Client: The target is a UPF0033 domain-containing protein from Colwelliaceae.

Target sequence: MQKILEYDARLDKCPQVLVNTKLLLKQLNCGEQLTLLLSDPGSKQDIPRLLNKLSISFTQKSIAAHAIEIVIIKE

Starting nanobody, numbered sequentially: QVQLQESGGGLVQAGGSLRLSCTYSGQISSINSMGWFRQAPGKERETVATINFRSGSTQYADAVKGRFTISRDNAKDTVYLEMNSLKPEDTAVYYCASRWKLGYGIIEYNWGQGTQVTVSS

Computed backbone of the complex, before any changes:
Amino acid sequence: MQKILEYDARLDKCPQVLVNTKLLLKQLNCGEQLTLLLSDPGSKQDIPRLLNKLSISFTQKSIAAHAIEIVIIKE
Amino acid sequence: QVQLQESGGGLVQAGGSLRLSCTYSGQISSINSMGWFRQAPGKERETVATINFRSGSTQYADAVKGRFTISRDNAKDTVYLEMNSLKPEDTAVYYCASRWKLGYGIIEYNWGQGTQVTVSS
């Protein structure tokens, strides 16, 4: 059974996006996924920076002119 | 958490029919909707059909409209996909999934293990 959490943060701004992402990462078990949808310029900078600082692998792709998708699979 | 178990996949000739079943258990009062999704080799997973648990409304991919029917049996905690007039292009692994809106833009999906459907010509 595979749990996937999706956080559509395209209408949210930091620090709310950052706080919520940290809480959701804590809820994930090994092999589970968090998908983030981001539009806020601050979030698009801060979220990858956080993940790199925590040594958490992720993928990133554009899904619209000003929105990105980040996919994290908990190791 | 919601647990899902699929069944009913198999090999069938084109024009034939199959019924897939997805039994759900656990925190089932939290489910907003359920659906069937499919993934053929080398392709992205796509939505086949969904059913909203509160309204009962259904949605279907264009490729399956008129041939597939999603339904729910509350007494058995089961969602079905009735597949008629099957075509070789319907061959895929079919997944059952539940969707729970936690609020604040957060959605939890739970996925079954998948069941293979193979349609021969």
């Amino acid at each position: 059974m595979q749990k996937i959490l999706e956080y559509d943060a395209r209408l949210d701004k930091c620090p709310q996006v950052l706080v919520n992402t940290k809480l959701l990462l804590k809820q994930l078990n090994c092999g589970e996924q968090l998908t983030l949808l981001l539009s806020d310029p601050g979030s698009k900078q801060d979220i990858p920076r956080l993940l790199n600082k925590l040594s958490i692998s992720f993928t990133q792709k554009s899904i619209a002119a000003h929105a990105i998708e980040i996919v994290i699979i908990k190791e | 958490q919601v647990q899902l178990q699929e069944s009913g996949g198999g090999l069938v000739q084109a024009g034939g029919s199959l019924r897939l079943s997805c039994t759900y258990s656990g925190q089932i009062s939290s489910i907003n909707s359920m659906g069937w999704f499919r993934q053929a080799p080398g392709k992205e997973r796509e939505t086949v059909a969904t059913i909203n648990f509160r309204s009962g409304s259904t949605q279907y991919a264009d490729a399956v409209k008129g041939r597939f029917t999603i339904s729910r049996d509350n007494a058995k905690d089961t969602v079905y996909l009735e597949m008629n007039s099957l075509k070789p292009e319907d061959t895929a692994v079919y997944y059952c999934a539940s969707r729970w809106k936690l609020g604040y833009g957060i959605i939890e999906y739970n996925w079954g293990q998948g069941t293979q459907v193979t349609v021969s010509s």

Consultant: Every structure and binding effect here is a computed estimate, not a measurement.

Client: In the first round, is E108M in the binder's CDR3 loop harmful or helpful?

Consultant: Harmful, by prediction. Glu108 rests against the target's Lys3 and Leu5, but with methionine the complex cannot be placed reliably. An acid may suit that nearby lysine better.

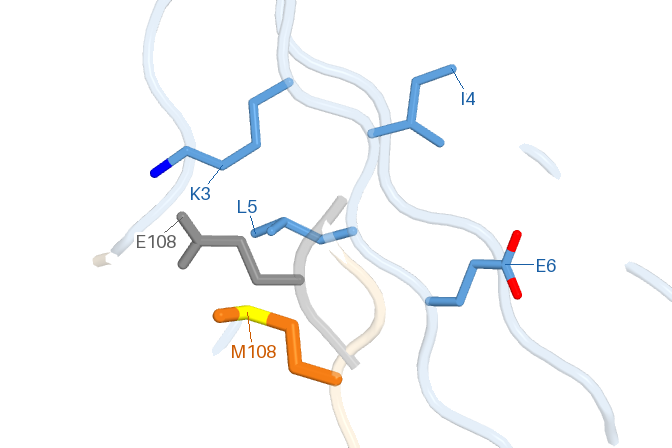
E108M beside target Lys3 and Leu5, with the old side chain gray, the new one orange and target residues blue. Only one of the repeated predictions is pictured each time, with dashes for its possible hydrogen bonds; the text follows the consensus of the predictions, so the two can differ.

Client: Is N110R an improvement over the baseline?

Consultant: No, a predicted step backward. Asn110 only grazes target Gln2 and Lys3, yet arginine leaves the binding position uncertain. Such slight contacts don't explain the loss.

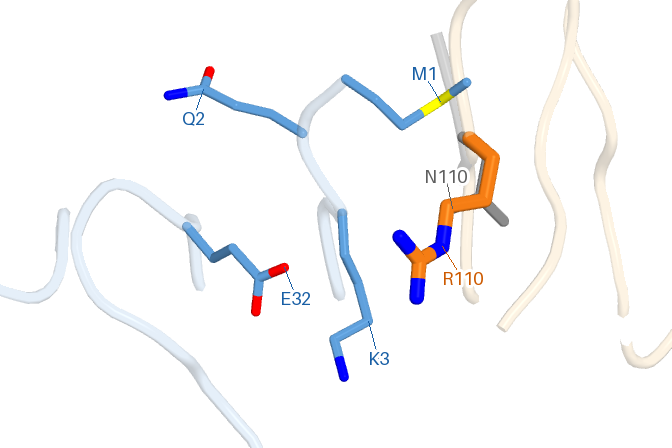
N110R with target Met1, Gln2, Lys3 and Glu32.

Client: Is I106S tolerated without loss of affinity?

Consultant: No, predicted affinity falls. Ile106 lies against Tyr7 on a target strand and Leu24 on a helix. Serine gives no dependable complex, probably being too small and polar for that hydrophobic patch.

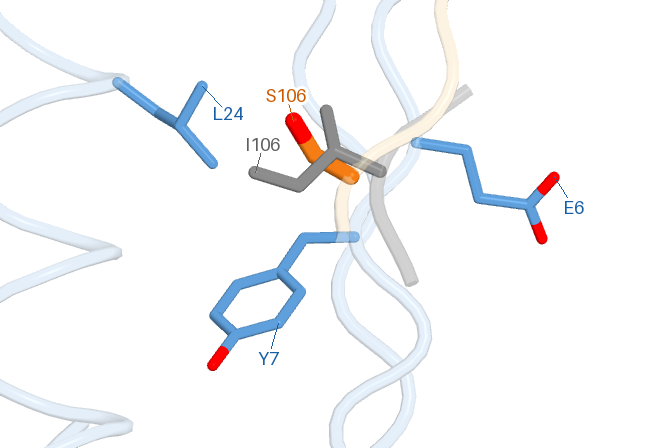
I106S with target Tyr7 and Leu24.

Client: How would you classify binding with N110D?

Consultant: Decreased, in the prediction. Aspartate also turns the light touch on target Gln2 and Lys3 into an uncertain arrangement. Both charges fare badly, so simple attraction to the lysine is no guide here.

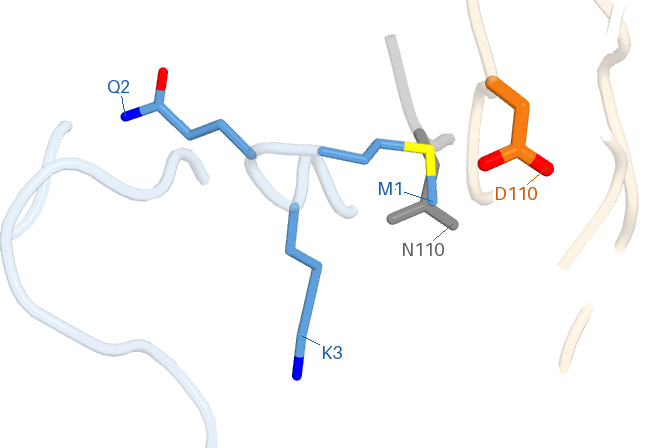
N110D with target Met1, Gln2 and Lys3.

Client: Does I107N/E108Y/Y109N strengthen the binder's hold?

Consultant: No, modelled binding weakens. Ile107 and Tyr109 hydrogen-bond backbone to backbone with target Glu6 and Ile4, like neighboring strands in a sheet. The variant has no reliable placement. Asparagines may favor that pairing less, but Glu108 is replaced too, so the cause isn't isolated.

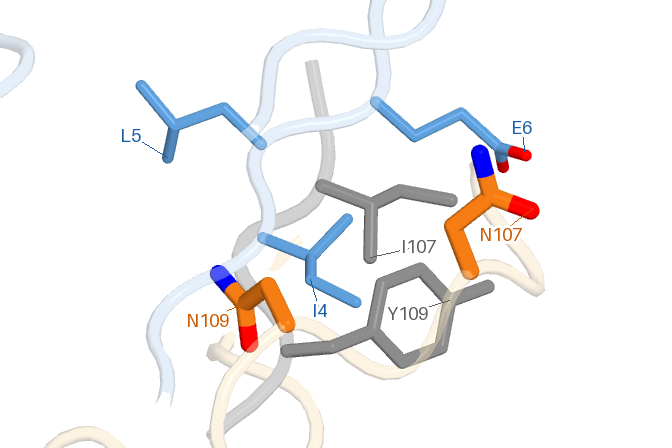
Y109N and I107N, laid onto the earlier design's pose, with target Ile4, Leu5 and Glu6.

Client: Is G105N predicted to bind more strongly?

Consultant: Yes, it appears to. Gly105 offers only backbone hydrogen bonding to target Asp8. Asparagine keeps that, settles against Tyr7 and Asp8, and adds hydrogen bonds to Asp8's backbone and to Asp12. Its compact amide seems well suited to this polar spot. G105N joins the baseline.

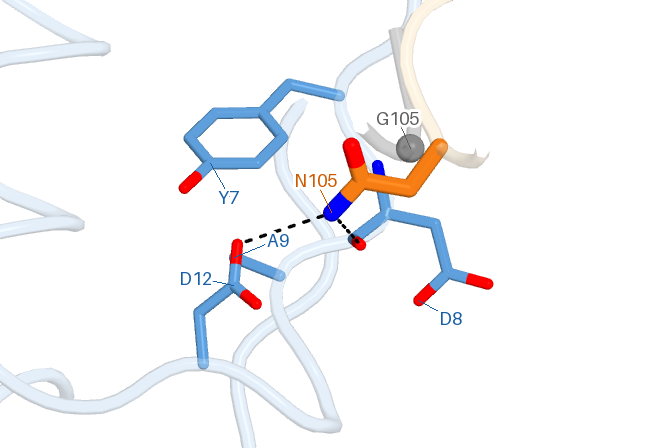
G105N with target Tyr7, Asp8 and Asp12.

Client: Does I107N/E108F/Y109W help or harm the complex?

Consultant: The prediction is severe harm. The same residues that follow the target's Lys3 to Glu6 stretch are replaced, and the docking becomes uncertain. Both triple changes put asparagine at 107 and an aromatic at 108, but neither shows which matters.

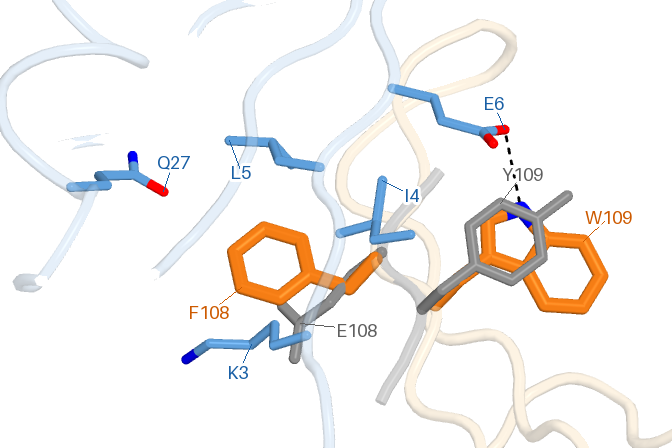
Y109W and E108F with target Lys3, Ile4, Leu5 and Glu6.

Client: Does I106M/Y109F/N110Q improve on the baseline?

Consultant: No, it's a computed setback. In the baseline, Ile106 meets target Tyr7 and Leu24, Tyr109 meets Ile4 and Glu6, and Asn110 now meets Met1. These mild-looking swaps leave no trustworthy complex, and none can be blamed individually.

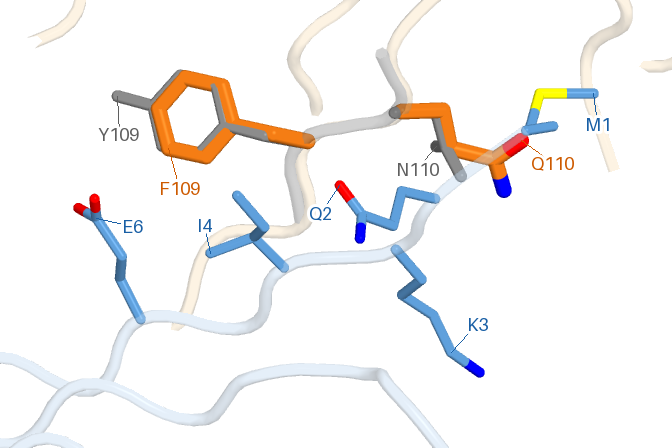
Y109F and N110Q with target Met1, Ile4 and Glu6.

Client: Is N110V tolerated?

Consultant: No, it is expected to cost affinity. Asn110 leans on target Met1, which might seem a good partner for hydrophobic valine, yet the placement becomes unreliable. The contacts don't say why.

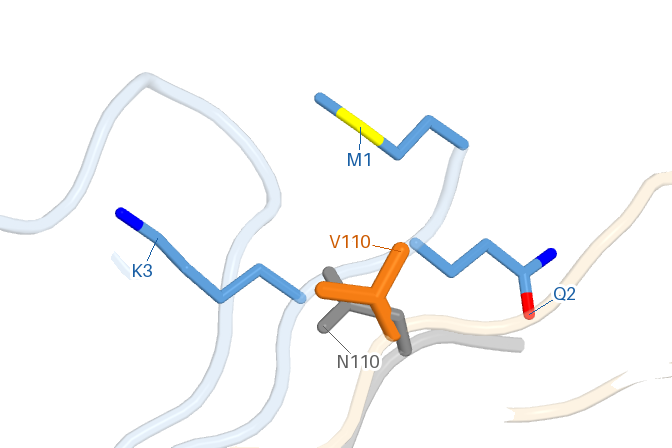
N110V with target Met1, Gln2 and Lys3.

Client: With L102W/Y109W/N110V, is binding increased, decreased or unchanged?

Consultant: Increased, as modelled. Leu102 only brushes target Leu5, whereas tryptophan reaches Leu24 on the helix. Trp109 keeps the backbone bond to Ile4 and the packing on Glu6, and adds a hydrogen bond to Glu6, something its ring NH can supply. Val110 stays against Met1. Valine alone loses ground, so the tryptophans plausibly drive the gain, though their shares are unknown. All three carry forward.

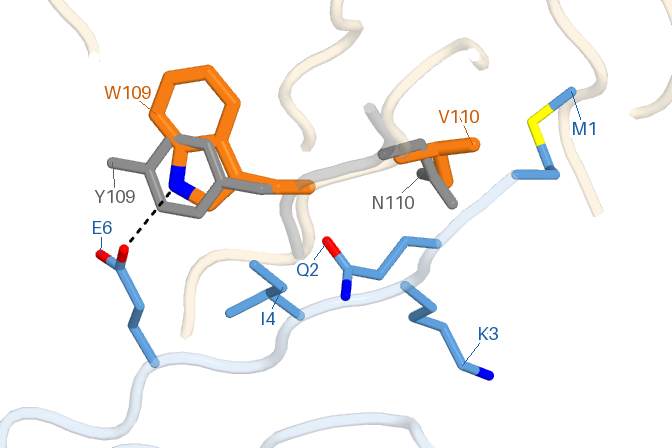
Y109W and N110V with target Met1, Ile4 and Glu6.

Client: Does E108Q tighten the hold?

Consultant: No, predicted binding is weaker. Glutamine lies against target Lys3 and Leu5 just as glutamate does. With shape nearly unchanged, the missing negative charge beside Lys3 is the likely reason, which also fits E108M.

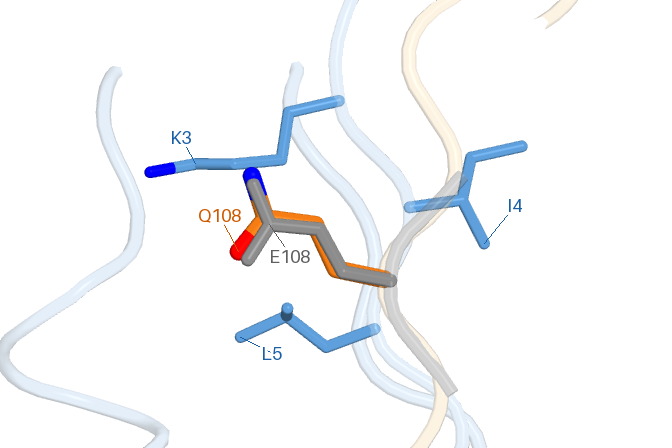
E108Q with target Lys3, Ile4 and Leu5.

Client: Should N105Y bind more strongly?

Consultant: No, it appears to bind far more weakly. Asn105 hydrogen-bonds with target Asp8 and Asp12, while tyrosine yields no credible arrangement. Since glycine is workable and asparagine better, the ring is probably too bulky.

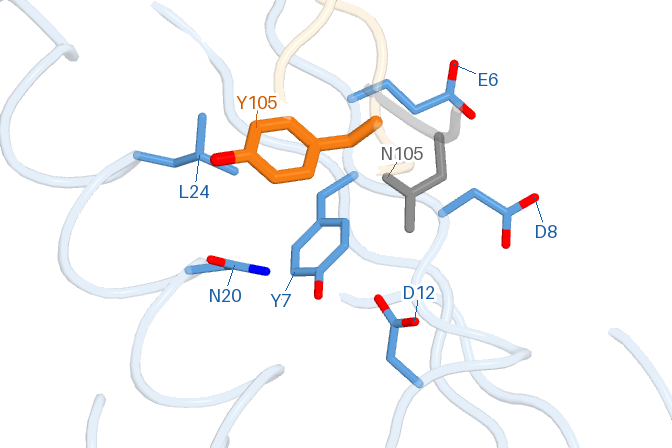
N105Y with target Tyr7, Asp8, Asp12 and Asn20.

Client: Is W102G helpful or harmful?

Consultant: Very harmful, the prediction says. Glycine removes the ring resting on target Leu24, and the binder's position becomes uncertain. That suggests Trp102 supplies important hydrophobic contact, although glycine may also loosen the loop.

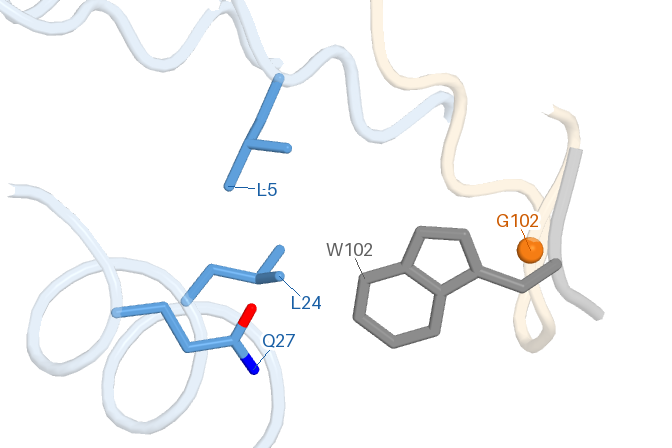
W102G with target Leu5, Leu24 and Gln27.

Client: Is W100R better than the baseline?

Consultant: Yes, a predicted improvement. Neither residue at this CDR3 position touches the target consistently, but the binder's Trp102 gains contact with target Leu5. The benefit may come indirectly, through the loop's shape. W100R stays.

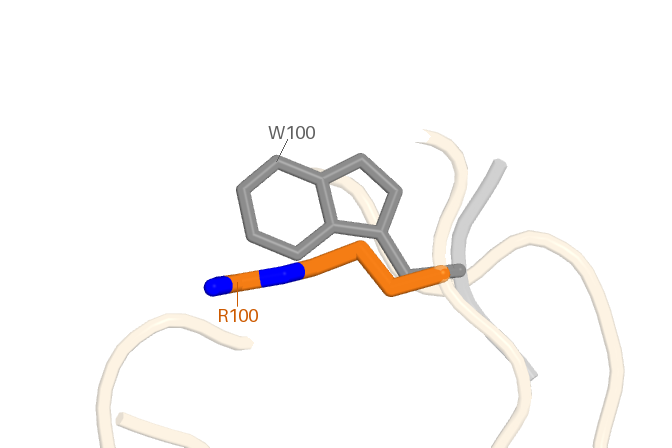
W100R, with no target residue close enough to be drawn.

Client: Can the binder take K101E/Y104P without losing affinity?

Consultant: Yes, and computed affinity even improves. Position 101 has no lasting target contact either way, and proline gives up Tyr104's hydrogen bond to target Asp12. However, the binder's Glu108 now forms a salt bridge with target Lys3. Proline may stiffen the loop favorably, but the changes aren't separated. Both enter the baseline.

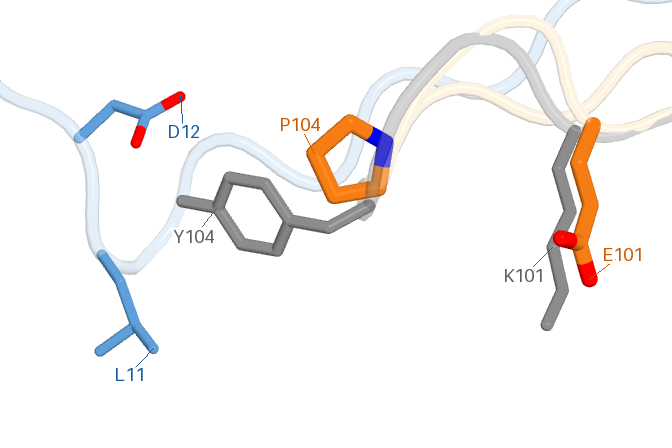
Y104P and K101E with target Leu11 and Asp12.

Client: How do you classify binding with I107T/V110E?

Consultant: Sharply decreased, by prediction. Thr107 preserves the backbone bond to target Glu6. Position 110 shifts from target Met1 to Lys3, and Glu108 loses its salt bridge. The new acid may compete for that lysine, though threonine could contribute too.

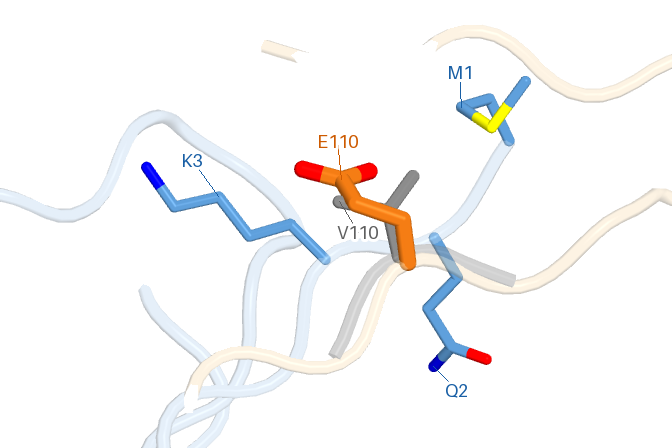
V110E with target Met1, Gln2 and Lys3.

Client: Does I106Y strengthen binding?

Consultant: No, modelled binding is much weaker. Tyrosine keeps the contacts with target Tyr7 and Leu24 and even hydrogen-bonds to Asn20, but the salt bridge from Glu108 to target Lys3 disappears. Perhaps the larger ring displaces the loop. An extra hydrogen bond doesn't guarantee a better design.

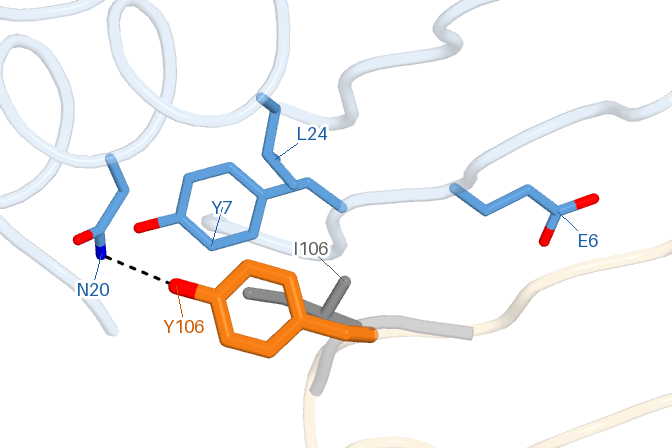
I106Y with target Tyr7, Asn20 and Leu24.

Client: Which design is best overall?

Consultant: The one carrying W100R/K101E/L102W/Y104P/G105N/Y109W/N110V. It is predicted to bind far better than the start, with a confidently modelled interface.

Final sequence: QVQLQESGGGLVQAGGSLRLSCTYSGQISSINSMGWFRQAPGKERETVATINFRSGSTQYADAVKGRFTISRDNAKDTVYLEMNSLKPEDTAVYYCASRREWGPNIIEWVWGQGTQVTVSS

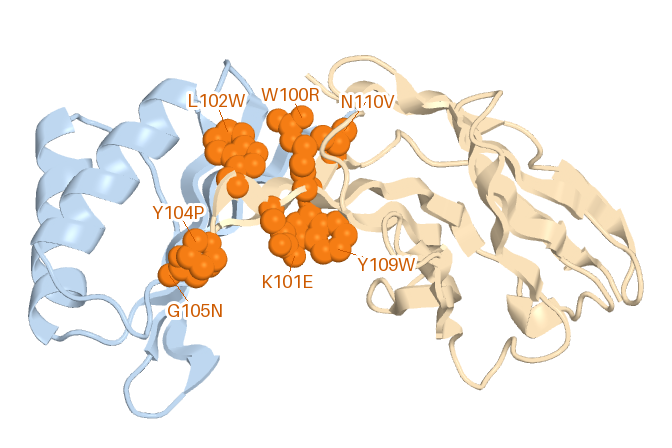
The whole final complex, with the target pale blue, the binder pale orange and side chains that differ from the start as orange spheres.

Client: So what does this target want from a binder?

Consultant: The predictions favor an extended CDR3 running along the target's first strand. Binder Asn105, Ile107, Trp109 and framework Trp111 pair through their backbones with target Asp8, Glu6, Ile4 and Gln2, respectively.

Around that pairing, they favor a large hydrophobic ring at binder position 102, where tryptophan ends up against target Lys3, Leu5, Leu24 and Gln27. They also favor a compact amide at 105 for target Asp8 and Asp12, isoleucine at 106 for Tyr7 and Leu24, and glutamate at 108 for Lys3. Trp109 and Val110 are supported only together with Trp102. Arg100 and the Glu101/Pro104 pair appear to help without steady target contact.

The predictions argue against glycine at 102, tyrosine at 105, serine or tyrosine at 106, neutralizing 108, and charge at 110. Polar replacements at 107 also look risky, though they appear only alongside other changes.